Minibinder edits against an SGNH hydrolase-type esterase domain-containing protein from Negativicutes

Target sequence: MRKILLPVILATFVLFTLPWNHTLTAASQKSEEKLYLWANDMIRQPNDPPYLSLHYRLRELYFSVDPHETHPVVFLGDSITDEGDWSALFPNSPVENRGIGGDTTLGVLNRLDEVIALKPSQIFLMIGTNDLCFGRSLPDIVTNYRRILTRFQTELPQTQVYIQSVLPFNDTIFPSRLLRTNDNIRKLNKDIKQLARQYDYPYINLVPAFSGPDGRLPARYTSDGLHLSDAGYRVWRGQIKGLVKVEK

Starting binder sequence: SMEEARKKMDEIIKEHFKNGKKITPKDFIELLREFMKILNKSGLTKKEKRELLFEFMMKLMEENEQQ

In silico complex, binder last:
């Protein structure tokens, strides 16, 4: 639990500080950490699911008030989606980043109303690595996935939905936790591929592009063994660029 | 402007704490939503909005500790 909370806290901390302030003092960083701990303590309830963090709530608030593109290309998922600079990767496309650090299939399901309200032209979904990290079984993940895809099929019949494989990680750098192993990611991706076929949604298998000879995420594509480097995002762009809608 | 947004920030904080009571979790979320709506209408950049939101949260924490 402590190791999972630290990455989420750090990601939130980075979101508020780094894009415009490279010269933070130790005192400034301590004040920001105190703020996040205070704010998190203010909003957390004892039975809150693991995805329902301060960062999750702040991202939801941001989505509710920030202007967005018309009929956007939506990137939906967790921290791996959240940390992507999709507007820079696809500058001629009306992209919206709907990744949330630490998110799970259940957390995506919980916020689908906001995604549906965007009336997207396209959705690129990648989710499930954190479900495994928090110990959710493959059948339970599949159940949540089915609920998500049923909502898309019934409420977004005009939207092109792409189901993306969950990426491998480098377990020599980033430790496995509970059910998050590359073996379980492979098993999950088999189930996700089958679900995509059942709903007649295209499945994008990213795993070959993100696997070294040992089946691990190569070190050049990651900063910490799980999250992608700039080079990793360029590989991802290369895999999907032919599918992403371009504004006329 | 940043200055106009800060004035509205201070007004929100003053109004909420005039009773001398600590904020509740519901208050916290609603205050954040109220200020984010102001930022949305402000014409500020995303970077500027993030900076002001952080500043708003810092002032909320600091004022709440004085209650």
């Amino acid at each position: 639990m402590r190791k999972i909370l630290l990455p989420v806290i750090l990601a939130t901390f980075v979101l508020f500080t780094l894009p415009w302030n490279h010269t933070l003092t130790a005192a400034s960083q301590k004040s920001e950490e105190k703020l996040y701990l205070w704010a998190n303590d203010m909003i957390r309830q004892p039975n809150d699911p693991p995805y329902l963090s301060l960062h999750y709530r702040l991202r939801e608030l941001y989505f509710s008030v920030d202007p967005h593109e018309t009929h956007p290309v939506v990137f939906l998922g967790d921290s791996i989606t959240d940390e992507g600079d999709w507007s820079a990767l696809f500058p001629n496309s009306p992209v919206e980043n709907r990744g949330i650090g630490g998110d799970t299939t259940l957390g995506v399901l919980n916020r689908l109303d906001e995604v549906i309200a965007l009336k997207p032209s396209q959705i690129f979904l990648m989710i499930g690595t954190n479900d495994l990290c928090f110990g959710r079984s493959l059948p339970d993940i599949v159940t949540n996935y089915r609920r998500i895809l049923t909502r898309f099929q019934t409420e977004l019949p005009q939207t092109q939905v792409y189901i993306q494989s969950v990426l491998p990680f480098n377990d020599t750098i980033f430790p496995s936790r509970l059910l998050r192993t590359n073996d379980n990611i492979r098993k999950l991706n088999k189930d996700i591929k089958q679900l995509a076929r059942q709903y007649d949604y295209p499945y994008i298998n990213l795993v070959p592009a993100f696997s070294g000879p040992d089946g691990r995420l190569p070190a050049r594509y990651t900063s910490d063994g799980l999250h992608l480097s700039d080079a990793g995002y360029r590989v991802w762009r290369g895999q999907i660029k032919g599918l992403v809608k371009v504004e006329k | 402007s940043m200055e106009e947004a800060r004035k509205k920030m201070d007004e929100i904080i003053k109004e909420h704490f005039k009773n001398g009571k600590k904020i509740t979790p519901k208050d916290f979320i609603e205050l954040l939503r109220e200020f984010m709506k102001i930022l949305n209408k402000s014409g500020l950049t995303k970077k500027e909005k993030r900076e002001l939101l952080f500043e708003f949260m810092m002032k909320l924490m600091e004022e709440n500790e004085q209650q």

Nothing was measured at the bench; all structures and effects on binding were computational predictions.

The first variant was M58T, in binder helix 3, where the methionine rested against target L35. The edit was predicted to be neutral and was not kept. Threonine only grazed L35, the pose shifted, and binder N64 lost contact with target W38. A long side chain seemed dispensable at position 58.

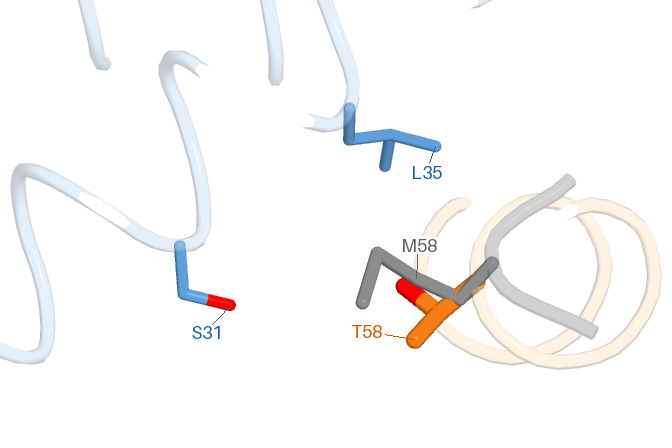
M58T, with the old side chain in gray, the new one in orange, and target S31 and L35 in blue. In every panel, a dashed line is a polar contact in that particular model; only those that persist from model to model count as bonds in the text.

I23V+F54L changed a loop isoleucine touching target W38 and M42, and a helix 3 phenylalanine touching target F16, E32 and L35. Predicted affinity increased, and this became the parent sequence. V23 kept M42, L54 met target W20 and L35, and binder L60 gained contact with W38. The smaller side chains may have let helix 3 settle differently, though neither edit was tested alone.

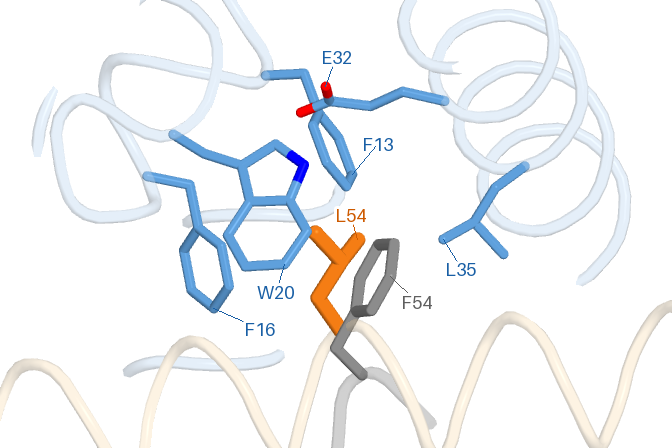
F54L with target F13, F16, W20, E32 and L35.

I29F enlarged a helix 2 residue that only brushed target I43 and L61. The modelled interaction got weaker. The ring lay against target I43 and R57, while binder L60 lost target W38, suggesting that extra bulk here disturbed the fit elsewhere.

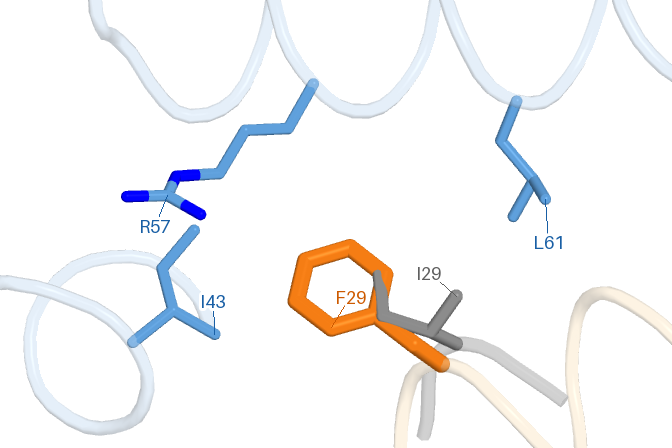
I29F with target I43, R57 and L61.

M36F+R50E replaced a helix 2 methionine touching target L61 and a helix 3 arginine with no lasting target contact. The pair came out ahead in the prediction and was carried forward. F36 reached target Y62 as well as L61, while E50 remained unengaged. Binder I29 settled against target I43 and L61, and binder K46 formed a salt bridge with target D82, although binder F28 lost I43. The aromatic ring plausibly covered the hydrophobic patch better, but the charge reversal could also have contributed.

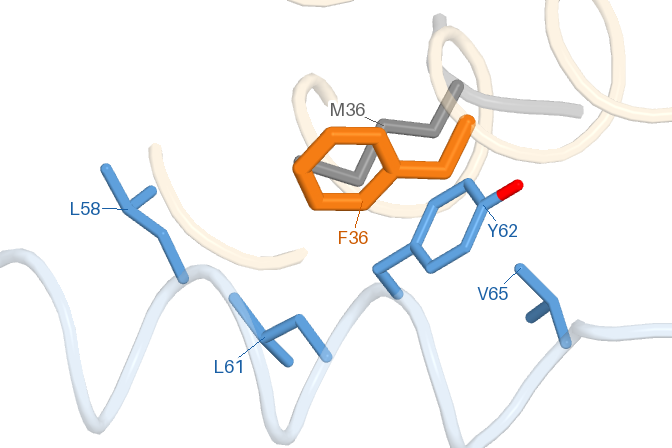
M36F with target L58, L61, Y62 and V65.

K37W+L60M altered a helix 2 lysine lying against target V65 and the helix 3 leucine against target W38. It was predicted to weaken binding and was dropped. Both new residues kept those partners and binder L54 gained target E32, but binder I29 lost target I43 and L61. That lost packing may have been the cost.

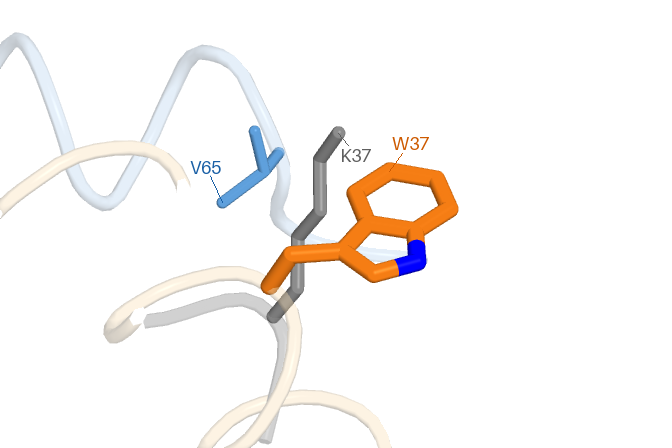
K37W beside target V65.

In K37H+M57Q, the lysine on target V65 was replaced along with a helix 3 methionine touching target L35 and L58. Predicted affinity decreased sharply. No reliable pose emerged, so new contacts could not be read. A polar amide between target leucines would probably be unfavorable, though the histidine could share the blame.

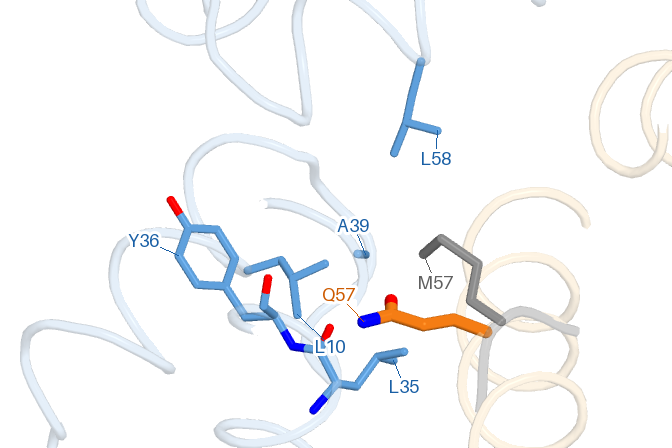
M57Q overlaid on the parent pose, with target L10, L35, Y36, A39 and L58.

R33W+K46W exchanged two positive binder residues for tryptophans. R33, in helix 2, had touched target L61 and V65 and hydrogen-bonded to target S64; K46, in helix 3, had held target D82 by a salt bridge and a hydrogen bond to its backbone. The variant was predicted to be strongly deleterious. The binder could not be placed with confidence, perhaps because bulky neutral rings could not replace those polar interactions.

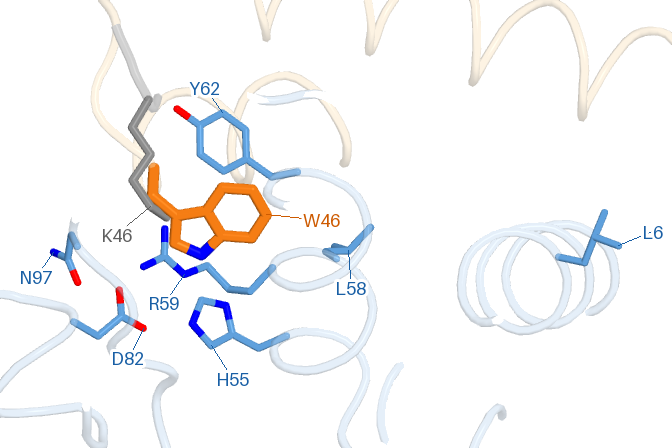
K46W with target residues including R59, Y62, D82 and N97.

F28L+M58F removed a helix 2 ring contacting target W38, A39 and M42, and added one where methionine touched target S31 and L35. It came out far behind in the prediction. L28 touched target M42 and I43 but no longer W38 or A39, and F58 added target E32. Binder I29, K46 and M57 lost their respective links to target I43, D82 (the salt bridge) and L58. Either size change might have unseated the helices.

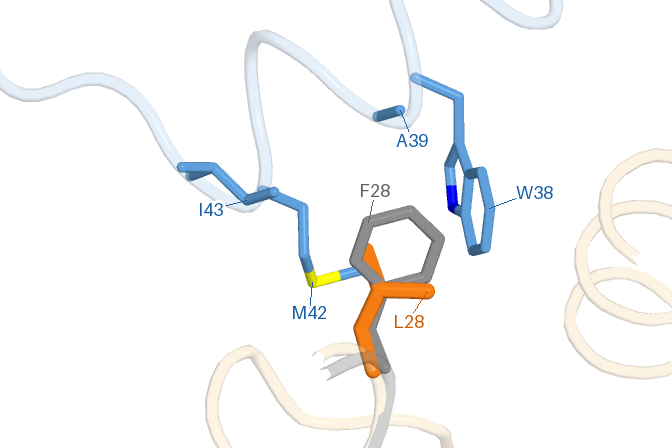
F28L with target W38, A39, M42 and I43.

L60Y changed only the binder leucine resting on target W38. The modelled interaction got much weaker. There was no trustworthy pose to explain why, but the larger, more polar tyrosine may not have fitted beside the tryptophan.

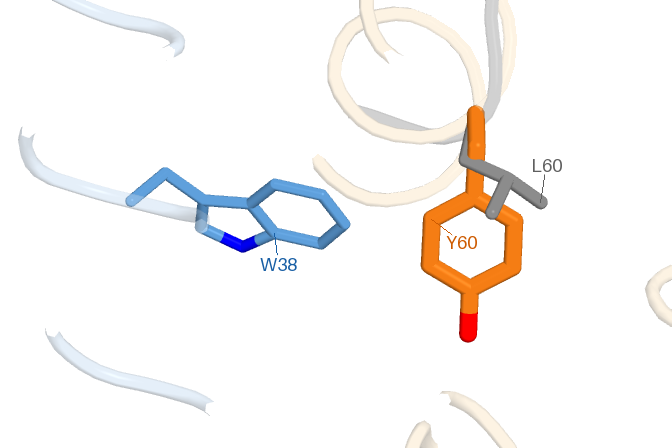
L60Y overlaid on the parent pose, with target W38.

K46Q+M61I replaced the lysine paired with target D82 and a helix 3 methionine nestled against target K34, L35 and W38. A large decrease in predicted affinity followed, and the binder's placement was uncertain. Glutamine cannot form a salt bridge, and isoleucine is shorter and stiffer than methionine, so either edit could have been responsible.

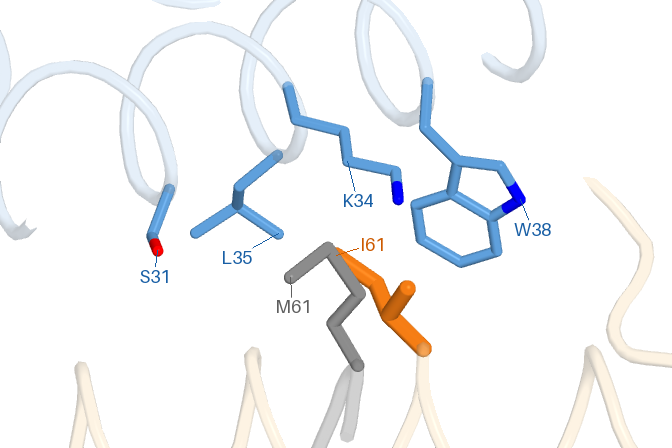
M61I with target S31, K34, L35 and W38.

V23L+L54I returned to the loop valine, which now touched target W38, and to binder L54, which now only skimmed target E32 and L35. Predicted affinity was about unchanged, and the parent sequence stayed. L23 reached target W38 and M42, I54 met target F13, and binder N64 lost W38. Both positions appeared tolerant of similar aliphatic residues.

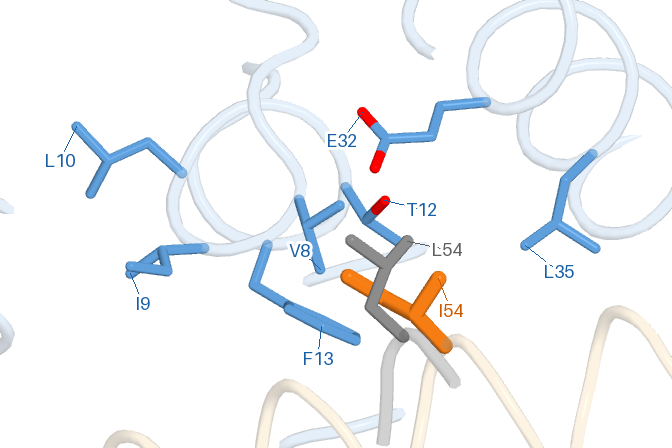
L54I with target residues including F13, E32 and L35.

R33K+K46R kept both charges but swapped the side chains. Binder R33 had contacted target L61, S64 and V65, and binder K46 had paired with target D82. The swap was predicted to strengthen binding and became the parent sequence. K33 retained L61 and V65 without the S64 hydrogen bond. R46 kept the salt bridge and backbone hydrogen bond to D82, despite lying near the like-charged target R59. Arginine may suit the carboxylate better, but the contacts did not clearly explain the gain.

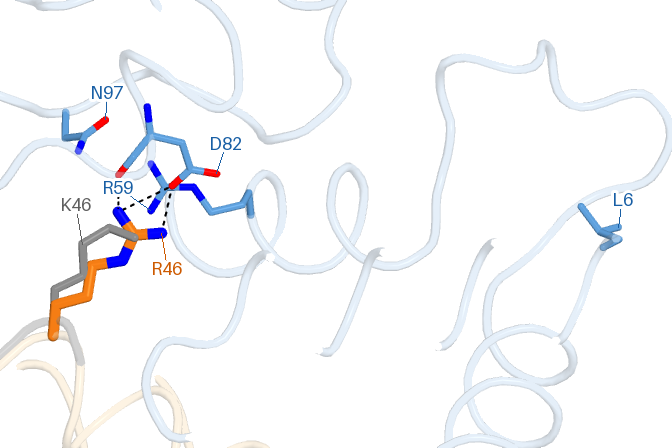
K46R with target L6, R59, D82 and N97.

V23F+M61V enlarged the loop residue on target W38 and shortened the methionine spanning target K34, L35 and W38. The pair was predicted to weaken binding greatly. F23 still touched W38, but V61 kept only W38, and binder L60 and N64 both lost it. Valine probably lacked methionine's reach, while the new ring may have crowded the tryptophan.

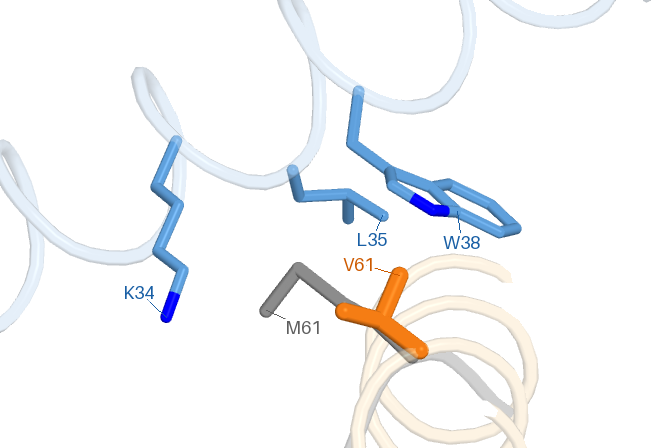
M61V with target K34, L35 and W38.

M61W+N64L changed the same binder methionine together with a helix 3 asparagine that touched target W38. This variant fell far behind in the prediction and gave no dependable pose. Tryptophan may have been too bulky for the methionine's site, although its effect could not be separated from that of N64L.

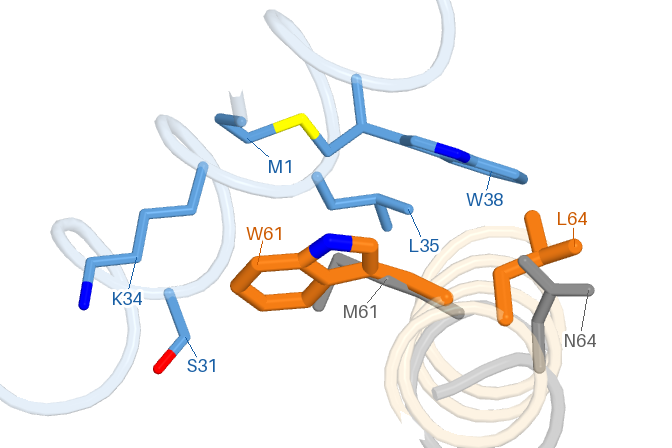
M61W+N64L with target M1, S31, K34, L35 and W38.

N40V replaced a helix 2 asparagine that touched target Y62 and P67 and hydrogen-bonded to Y62 and the backbone of target V65. The edit was predicted to be beneficial and was kept. Valine gave up the hydrogen bonds but fitted against target Y62, V65, D66 and P67, and binder F36 gained target L58. Nonpolar packing was apparently worth more here, perhaps because an amide must shed water to make its bonds.

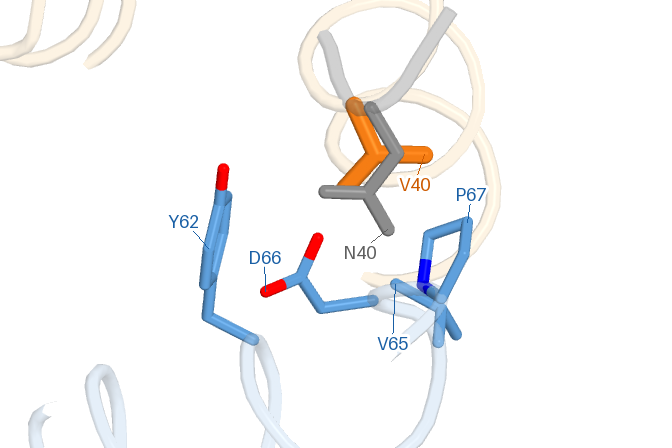
N40V with target Y62, V65, D66 and P67.

T24M+L60F altered a loop threonine in glancing contact with target M42 and the leucine on target W38. Predicted affinity decreased steeply. M24 still hardly reached M42, F60 stayed on W38, and binder F28 lost target A39. These small contact changes did not account for so large a drop, though the result with L60Y suggested that a ring at position 60 was poorly tolerated.

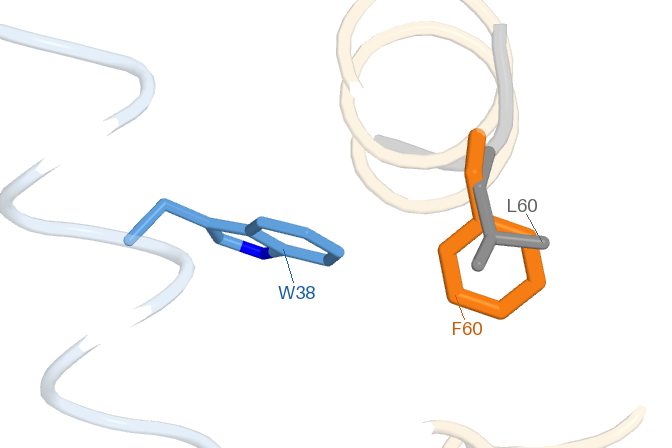
L60F beside target W38.

The best design carried I23V+R33K+M36F+N40V+K46R+R50E+F54L. It came out far ahead of the starting binder in the prediction, with a confidently modelled interface.

Final binder sequence: SMEEARKKMDEIIKEHFKNGKKVTPKDFIELLKEFFKILVKSGLTRKEKEELLLEFMMKLMEENEQQ

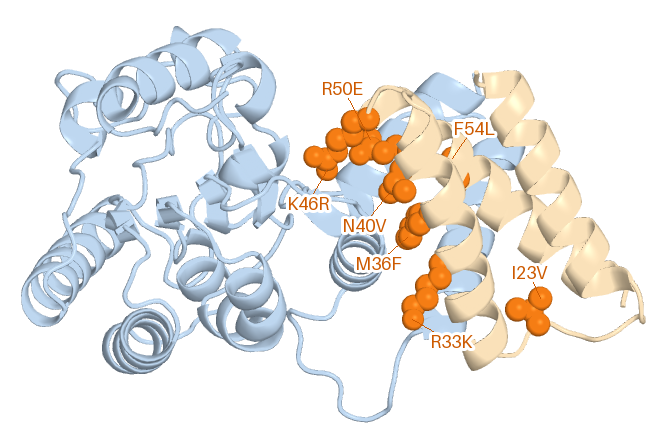
The final complex, with the target in pale blue, the binder in pale orange, and side chains that differ from the start as orange spheres.

The predictions favored a largely hydrophobic binder face covering two target patches. At the patch formed by target L35, W38, A39 and M42, they favored keeping aromatic F28, flexible M57 and M61, and aliphatic L60 on the binder, flanked by P25 and N64. At the patch running from target L58 to P67, they favored aromatic F36 and small, nonpolar V40, supported by binder I29, L32, K33 and K37. Of the retained edits, only N40V was tested alone. Salt bridges completed the interface, joining a positive residue at binder position 46 to target D82, and binder E65 to target K34.

Modest changes at binder positions 23, 54 and 58 were tolerated. The predictions disfavored aromatic rings in place of binder I29 or L60. On the less certain evidence of paired edits, they also argued against shrinking F28, making M57 polar, replacing K37 or M61, or removing the positive charge at binder position 33 or 46.